Side-chain replacements in a minibinder for a Nocardia I36 peptidase inhibitor

An aspartate with two tryptophans close by marked the binding site on the target, a Nocardia protein of peptidase inhibitor family I36. The sequence used may represent one domain of it. All structures and binding effects described here were computed, not measured, and may be mistaken.

Target sequence: MLSIGIAAGGAAFSAAPASALSSYDCPGGTFCGWDGRDGAGNMIVQVNANCVLHDIGNGGAGDQLTSYWNRTRKTVGLYDWMGDHWQLLASVADNKRGTLPHAADKKTDAVQVCI

Starting binder, 90 residues: VDNAEEEFSEQIRNVEKLIRRIRRYMRSGRHEEARSRITHLIQMVRINIKGLEELIRETPPTSYEGRRYRKLLVKLRRLLVRLESLARQQ

Co-folded model of the target and the binder:
Amino acid sequence: MLSIGIAAGGAAFSAAPASALSSYDCPGGTFCGWDGRDGAGNMIVQVNANCVLHDIGNGGAGDQLTSYWNRTRKTVGLYDWMGDHWQLLASVADNKRGTLPHAADKKTDAVQVCI
Amino acid sequence: VDNAEEEFSEQIRNVEKLIRRIRRYMRSGRHEEARSRITHLIQMVRINIKGLEELIRETPPTSYEGRRYRKLLVKLRRLLVRLESLARQQ
């Protein structure tokens, strides 16, 4: 459902099946995260491979991350803010995608590429 | 990938903005709110320093990009010193 979102009008626009097929919709070269399992739900983070810490908790997207896909060619760290430091929850290797285990699910407050 | 300099520059500008906000909290007596924000910002800057150090290690040291990254690292380290000084005032 690429440019059809602009078309706004179309009940007949192409594409009930397209939204069912849109899981893990993540541009090459980026890290993406979703609030649903298996790349589904809302994308809550999309970041470039540039080694900057992205604090998603202060942006209102904290404690929502459930699934991910790392297309950055670098290792990505997922962090929880513990009140005085960043705790590493998970290290995601390049090209890995999946759903976080229960212990790490919906706890991520920041994402950093290049860990 | 090629926009890392701009993203680190944006982080620096954001930190400078937040320092001004913190000083306003301090002047208005909101000391616990200021202290909490200072702590968070110090840790954010520290981990960004680690990320930039890693980027520098991956970048040829004589390249244009490498020289620019090292200049940003100096700026981040100075911001960290400023934040640590501000924390001592609390």

The binder began with two helices against the target. Helix 1 met the target's N48, N50 and C51 to L53, while helix 2 reached across L53 and D55 to W81 and W86. Each candidate was compared with the parent sequence, meaning the best design up to that point.

Candidate 1. H40→K replaced a helix 2 histidine that hydrogen-bonded to the target's D55 and lay against W81 and W86. The candidate was predicted to bind more weakly and was set aside. The lysine formed a salt bridge with D55 and still touched both tryptophans, so the contacts did not explain the loss.

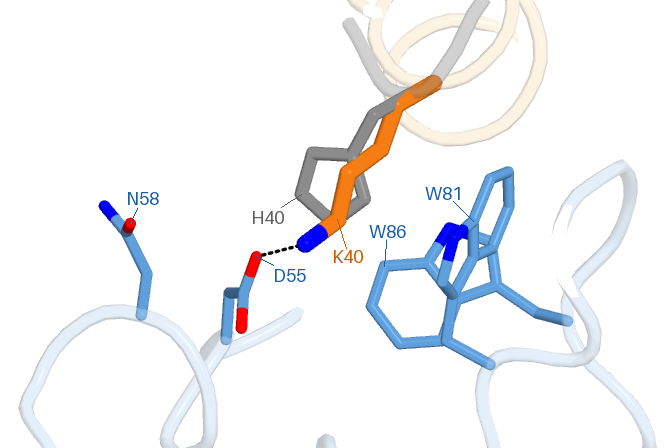
H40→K, with the old side chain in gray, the new one in orange and the target's D55, N58, W81 and W86 in blue. The close-ups each come from a single predicted structure, whose polar contacts are dashed; some don't hold up in repeat predictions, and the text doesn't count them.

Candidate 2. T39→I + M44→N altered helix 2, where the threonine had touched the target's D84 and the methionine L53. A large predicted gain made this the parent sequence. I39 stayed against D84, while N44 touched L53 and W86 and hydrogen-bonded to D55 and W86. Helix 1 lost hydrogen bonds to the target's N48 and L53. The small amide plausibly satisfied polar groups that methionine could not, although neither replacement was tested alone.

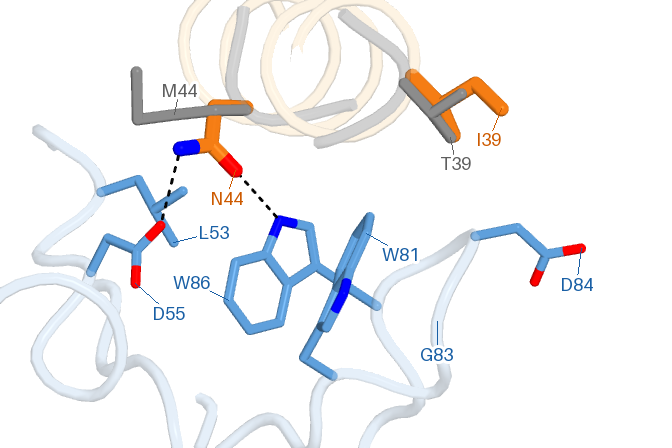
T39→I + M44→N beside the target's L53, D55, W81, G83, D84 and W86.

Candidate 3. N3→S changed a residue near the start of helix 1 that had no consistent contact with the target. This candidate was predicted to bind more tightly and became the parent sequence. The serine rested against the target's N48 and hydrogen-bonded to N50 through both backbone and side chain, and the binder's E7 regained its bond to N48. A short polar side chain may have let the helix tip settle closer to this loop.

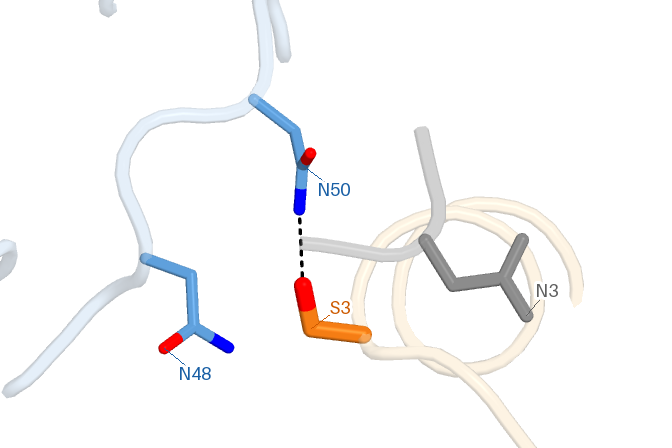
N3→S near the target's N48 and N50.

Candidate 4. Q43→E put a charge on a helix 2 residue that lay against the target's W81 and hydrogen-bonded to the backbone of D84. The replacement was predicted to be tolerated, with no real change, and was not kept. Glutamate retained the W81 contact without the backbone bond, suggesting that this bond contributed little.

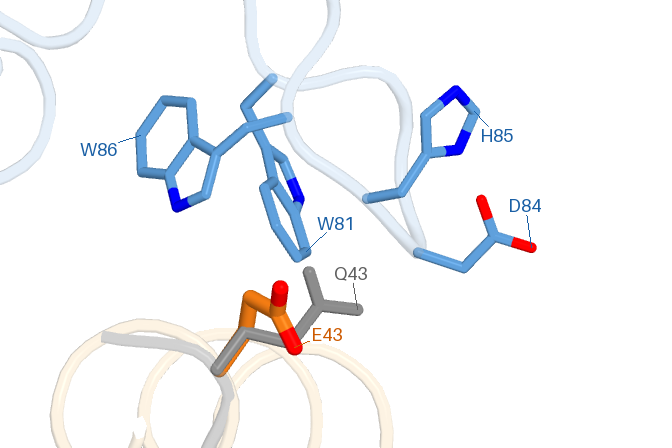
Q43→E with the target's W81, D84, H85 and W86.

Candidate 5. H40→K was tried again, now in a binder carrying S3, I39 and N44. The histidine was bonded to the target's D55 and in contact with W81 and W86. This time the replacement was predicted to be advantageous, and it entered the parent sequence. Besides the D55 salt bridge and the tryptophan contacts, lysine made a hydrogen bond to the target's N58, and the binder's I39 met W81. The intervening replacements may have positioned it better, so the value of the same lysine evidently depended on its surroundings.

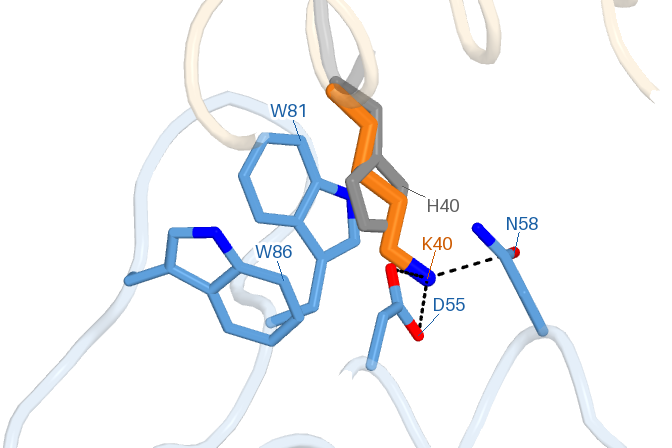
H40→K among the target's D55, N58, W81 and W86.

Candidate 6. I39→F enlarged a helix 2 side chain that rested on the target's W81. Predicted binding was essentially unchanged, and isoleucine stayed. The ring touched both W81 and D84, but isoleucine apparently already supplied what was useful there.

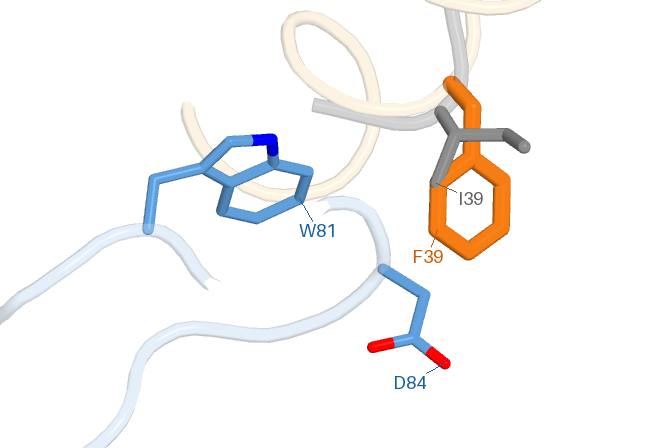
I39→F next to the target's W81 and D84.

Candidate 7. E7→Y + N44→F changed both helices. E7 had hydrogen-bonded to the target's N48 and N50 and touched H54, while N44 had bonded to D55 and W86 and touched L53. The predicted loss was large, and the pair was dropped. No reliable binding arrangement emerged, so new contacts could not be read. Aromatic rings probably disrupted one or both polar networks.

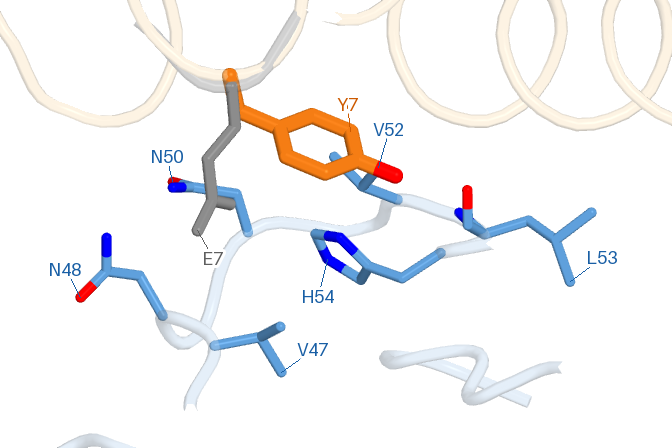
E7→Y, with the variant laid onto the parent's pose, near the target's N48, N50 and H54.

Candidate 8. F8→Y + K40→Q replaced a helix 1 ring lying on the target's V52 and the lysine that engaged D55, N58, W81 and W86. The pair was predicted to bind about as well as the parent sequence, which was retained. Y8 kept V52 and added a hydrogen bond to the backbone of the target's C51. Q40 gave up the salt bridge but held the other contacts, and the binder's S36 gained bonds to W81 and the G83 backbone. The additions may have offset the missing charge pair.

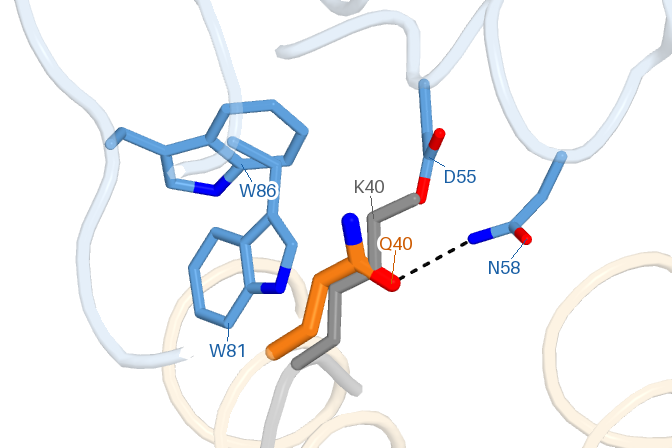
K40→Q with the target's D55, N58, W81 and W86.

Candidate 9. A4→H put a ring in place of a helix 1 methyl group that touched the target's N50. It was predicted to bind much more weakly and was discarded. Although the histidine hydrogen-bonded to N50, the binder's E7 lost its own bond to that residue and S3 lost its backbone bond. The larger side chain probably displaced its neighbours from the loop.

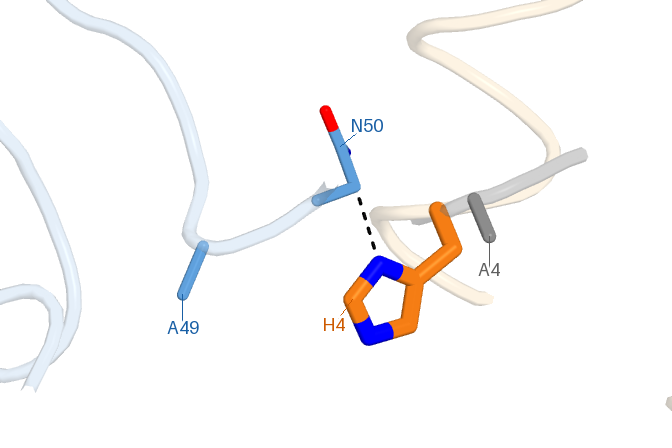
A4→H beside the target's A49 and N50.

Candidate 10. K40→Y removed the lysine that paired with the target's D55, bonded to N58 and lay along W81 and W86. A large predicted loss left the parent sequence in place. Tyrosine hydrogen-bonded to D55 and touched W81, but missed N58 and W86, and the binder's S3 and E7 lost some contacts with the N48–N50 loop. A long, rigid ring may have fitted poorly enough to shift the whole binder.

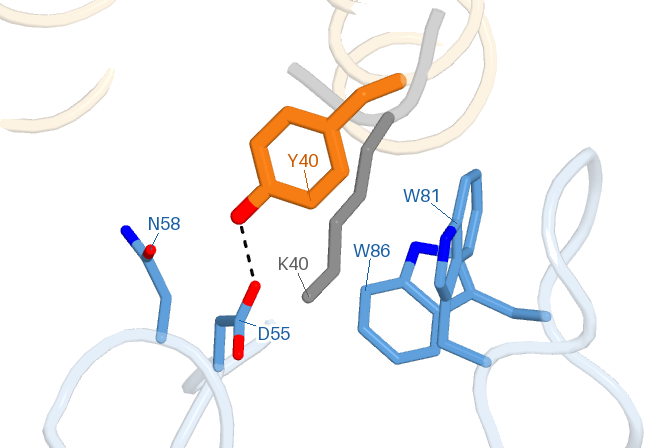
K40→Y facing the target's D55, N58, W81 and W86.

Candidate 11. F8→I exchanged the helix 1 ring on the target's V52 for a branched side chain. The replacement was predicted to be severely damaging and was not adopted. Isoleucine only grazed V52, and the binder's S3 and E7 again lost loop contacts. Hydrophobicity alone seemed insufficient, with the reach of a ring, shared by phenylalanine and tyrosine, probably needed.

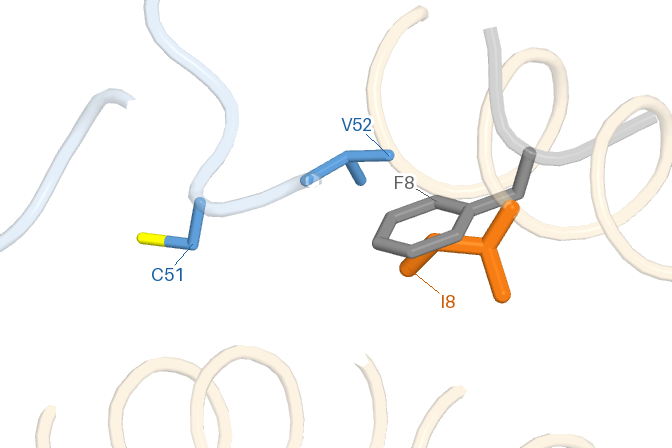
F8→I near the target's C51 and V52.

Candidate 12. K40→E + G51→V, both in helix 2, reversed the charge facing the target's D55 and added a side chain where glycine had scarcely met the target's C51. Binding was predicted to be far weaker, and neither was kept. The complex could not be modelled with confidence. Repulsion between E40 and D55 was a likely cause, though the valine's share could not be separated.

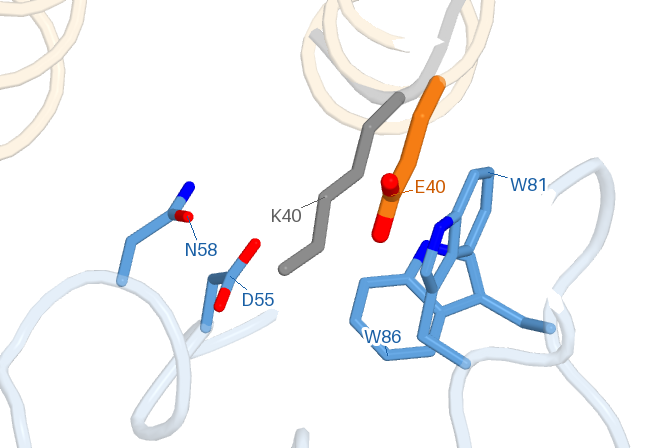
K40→E, with the variant laid onto the parent's pose, near the target's D55, N58, W81 and W86.

Candidate 13. Q11→F replaced a helix 1 glutamine that leaned on the target's V52. The result was a predicted loss, and glutamine stayed. Phenylalanine found no lasting contact with the target, while the binder's S3 and E7 lost part of their hold on the N48–N50 loop. The ring may have been too bulky to sit where the glutamine had.

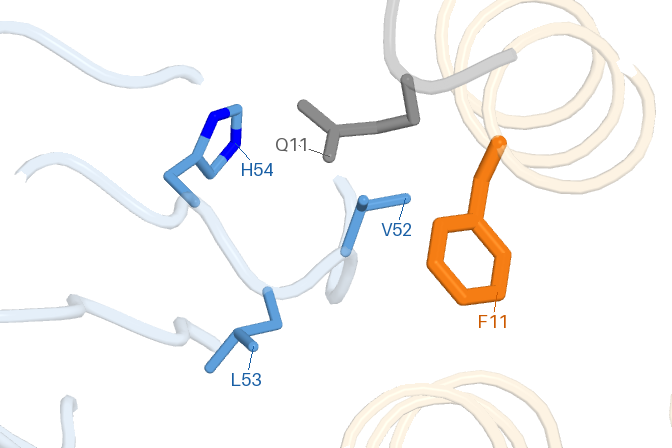
Q11→F with the target's V52, L53 and H54.

Candidate 14. E7→L took away the helix 1 carboxylate bonded to the target's N50 and to the side chain and backbone of N48. This candidate was predicted to bind far more weakly and was set aside. Leucine merely touched N50, and the binder's S3 lost its contacts with both asparagines. A nonpolar side chain cannot accept hydrogen bonds, and the glutamate's bonds had probably held the helix tip in place.

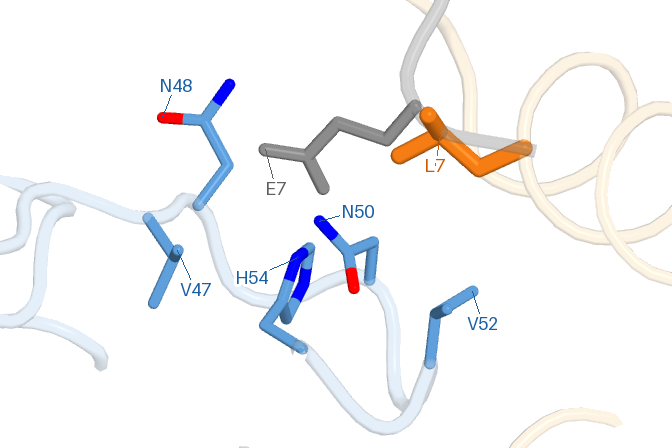
E7→L beside the target's V47, N48, N50, V52 and H54.

Candidate 15. E7→F + Q43→R replaced that same glutamate at the target's N48 and N50, along with the glutamine at W81 and D84. Together they were predicted to be very damaging, and they were dropped. There was no dependable model of the bound state. Removal of the glutamate could have sufficed, judging from candidate 14, but the arginine's effect remained unknown.

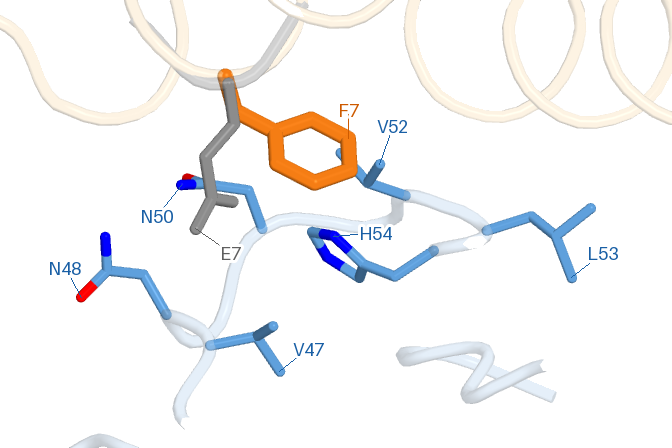
E7→F, with the variant laid onto the parent's pose, near the target's N48, N50 and H54.

Candidate 16. Q43→F + G51→W placed two rings on helix 2, replacing the glutamine at the target's W81 and D84 and the glycine that brushed C51. Predicted binding hardly moved, and the parent sequence stood. F43 touched the target's W81, D84 and H85. W51 spread over C51, V52, Q112 and C114 and hydrogen-bonded to Q112. There was evidently room for both rings, but the contacts did not reveal why the broader interface brought no benefit.

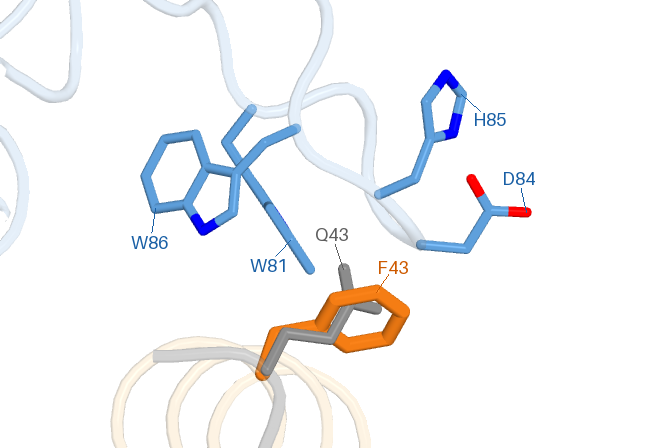
Q43→F against the target's W81, D84, H85 and W86.

Candidate 17. Q11→V shortened the helix 1 side chain resting on the target's V52. It was predicted to be tolerated, without a gain, and was not carried forward. Valine made only glancing contact with V52 and L53. Taken with candidate 13, this suggested that avoiding bulk mattered more here than close contact.

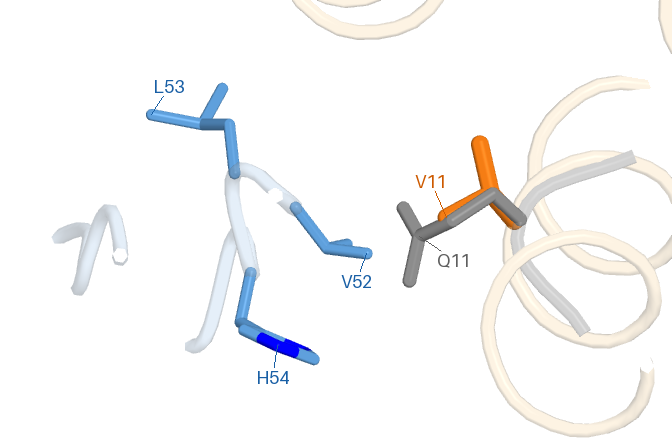
Q11→V near the target's V52, L53 and H54.

Candidate 18. E54→Q neutralized a helix 2 glutamate that had only marginal contact with the target's C51. A large predicted loss followed, and glutamate was retained. The glutamine touched the target's C114, while the binder's distant S3 and E7 lost contacts with the N48–N50 loop. The local contacts did not account for so large an effect.

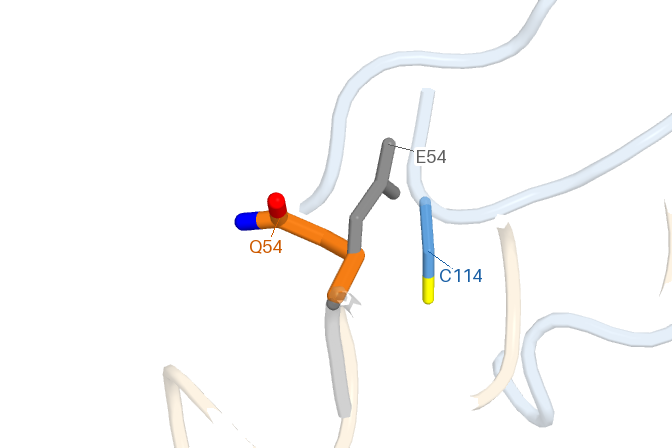
E54→Q beside the target's C114, with the old binder laid onto the new pose.

The best design overall was candidate 5, carrying N3→S + T39→I + H40→K + M44→N. It was predicted to bind much more tightly than the starting binder, and its interface was modelled with confidence.

Final sequence: VDSAEEEFSEQIRNVEKLIRRIRRYMRSGRHEEARSRIIKLIQNVRINIKGLEELIRETPPTSYEGRRYRKLLVKLRRLLVRLESLARQQ

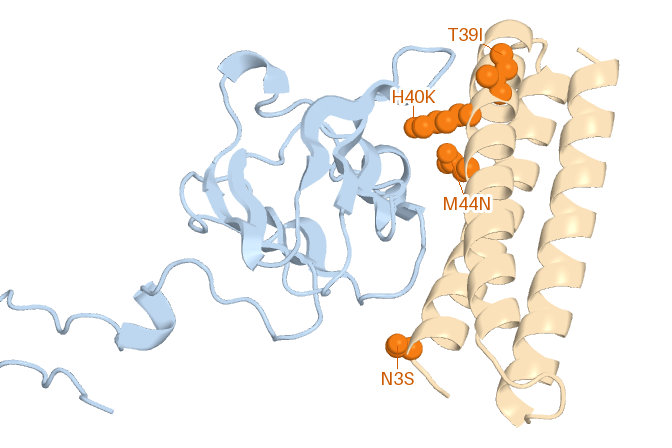
The whole final complex, with the target in pale blue, the binder in pale orange and the side chains that differ from the start as orange spheres.

For this target, the predictions favored a polar anchor on each helix, supported by hydrophobic contacts. On helix 1, the binder's S3 and E7 hydrogen-bonded to the N48–N50 loop, with a small A4 between them and an aromatic ring at position 8 on the target's V52. Many of the weaker candidates lost part of this loop network, even when the replacement lay far away.

On helix 2, the predictions favored the binder's N44, which arrived together with I39, bonding to the target's D55 and W86. In that setting they also favored lysine at position 40, reaching D55 and N58 along the two tryptophans. The binder's I39 and Q43 covered W81, while its I47 and N48, never varied, met L53.

Binder positions 39, 43 and 51 accepted larger rings without predicted benefit, the last two as a pair. The predictions argued against a nonpolar residue at 7, histidine at 4, isoleucine at 8, phenylalanine at 11, tyrosine and probably an acid at 40, and glutamine in place of E54.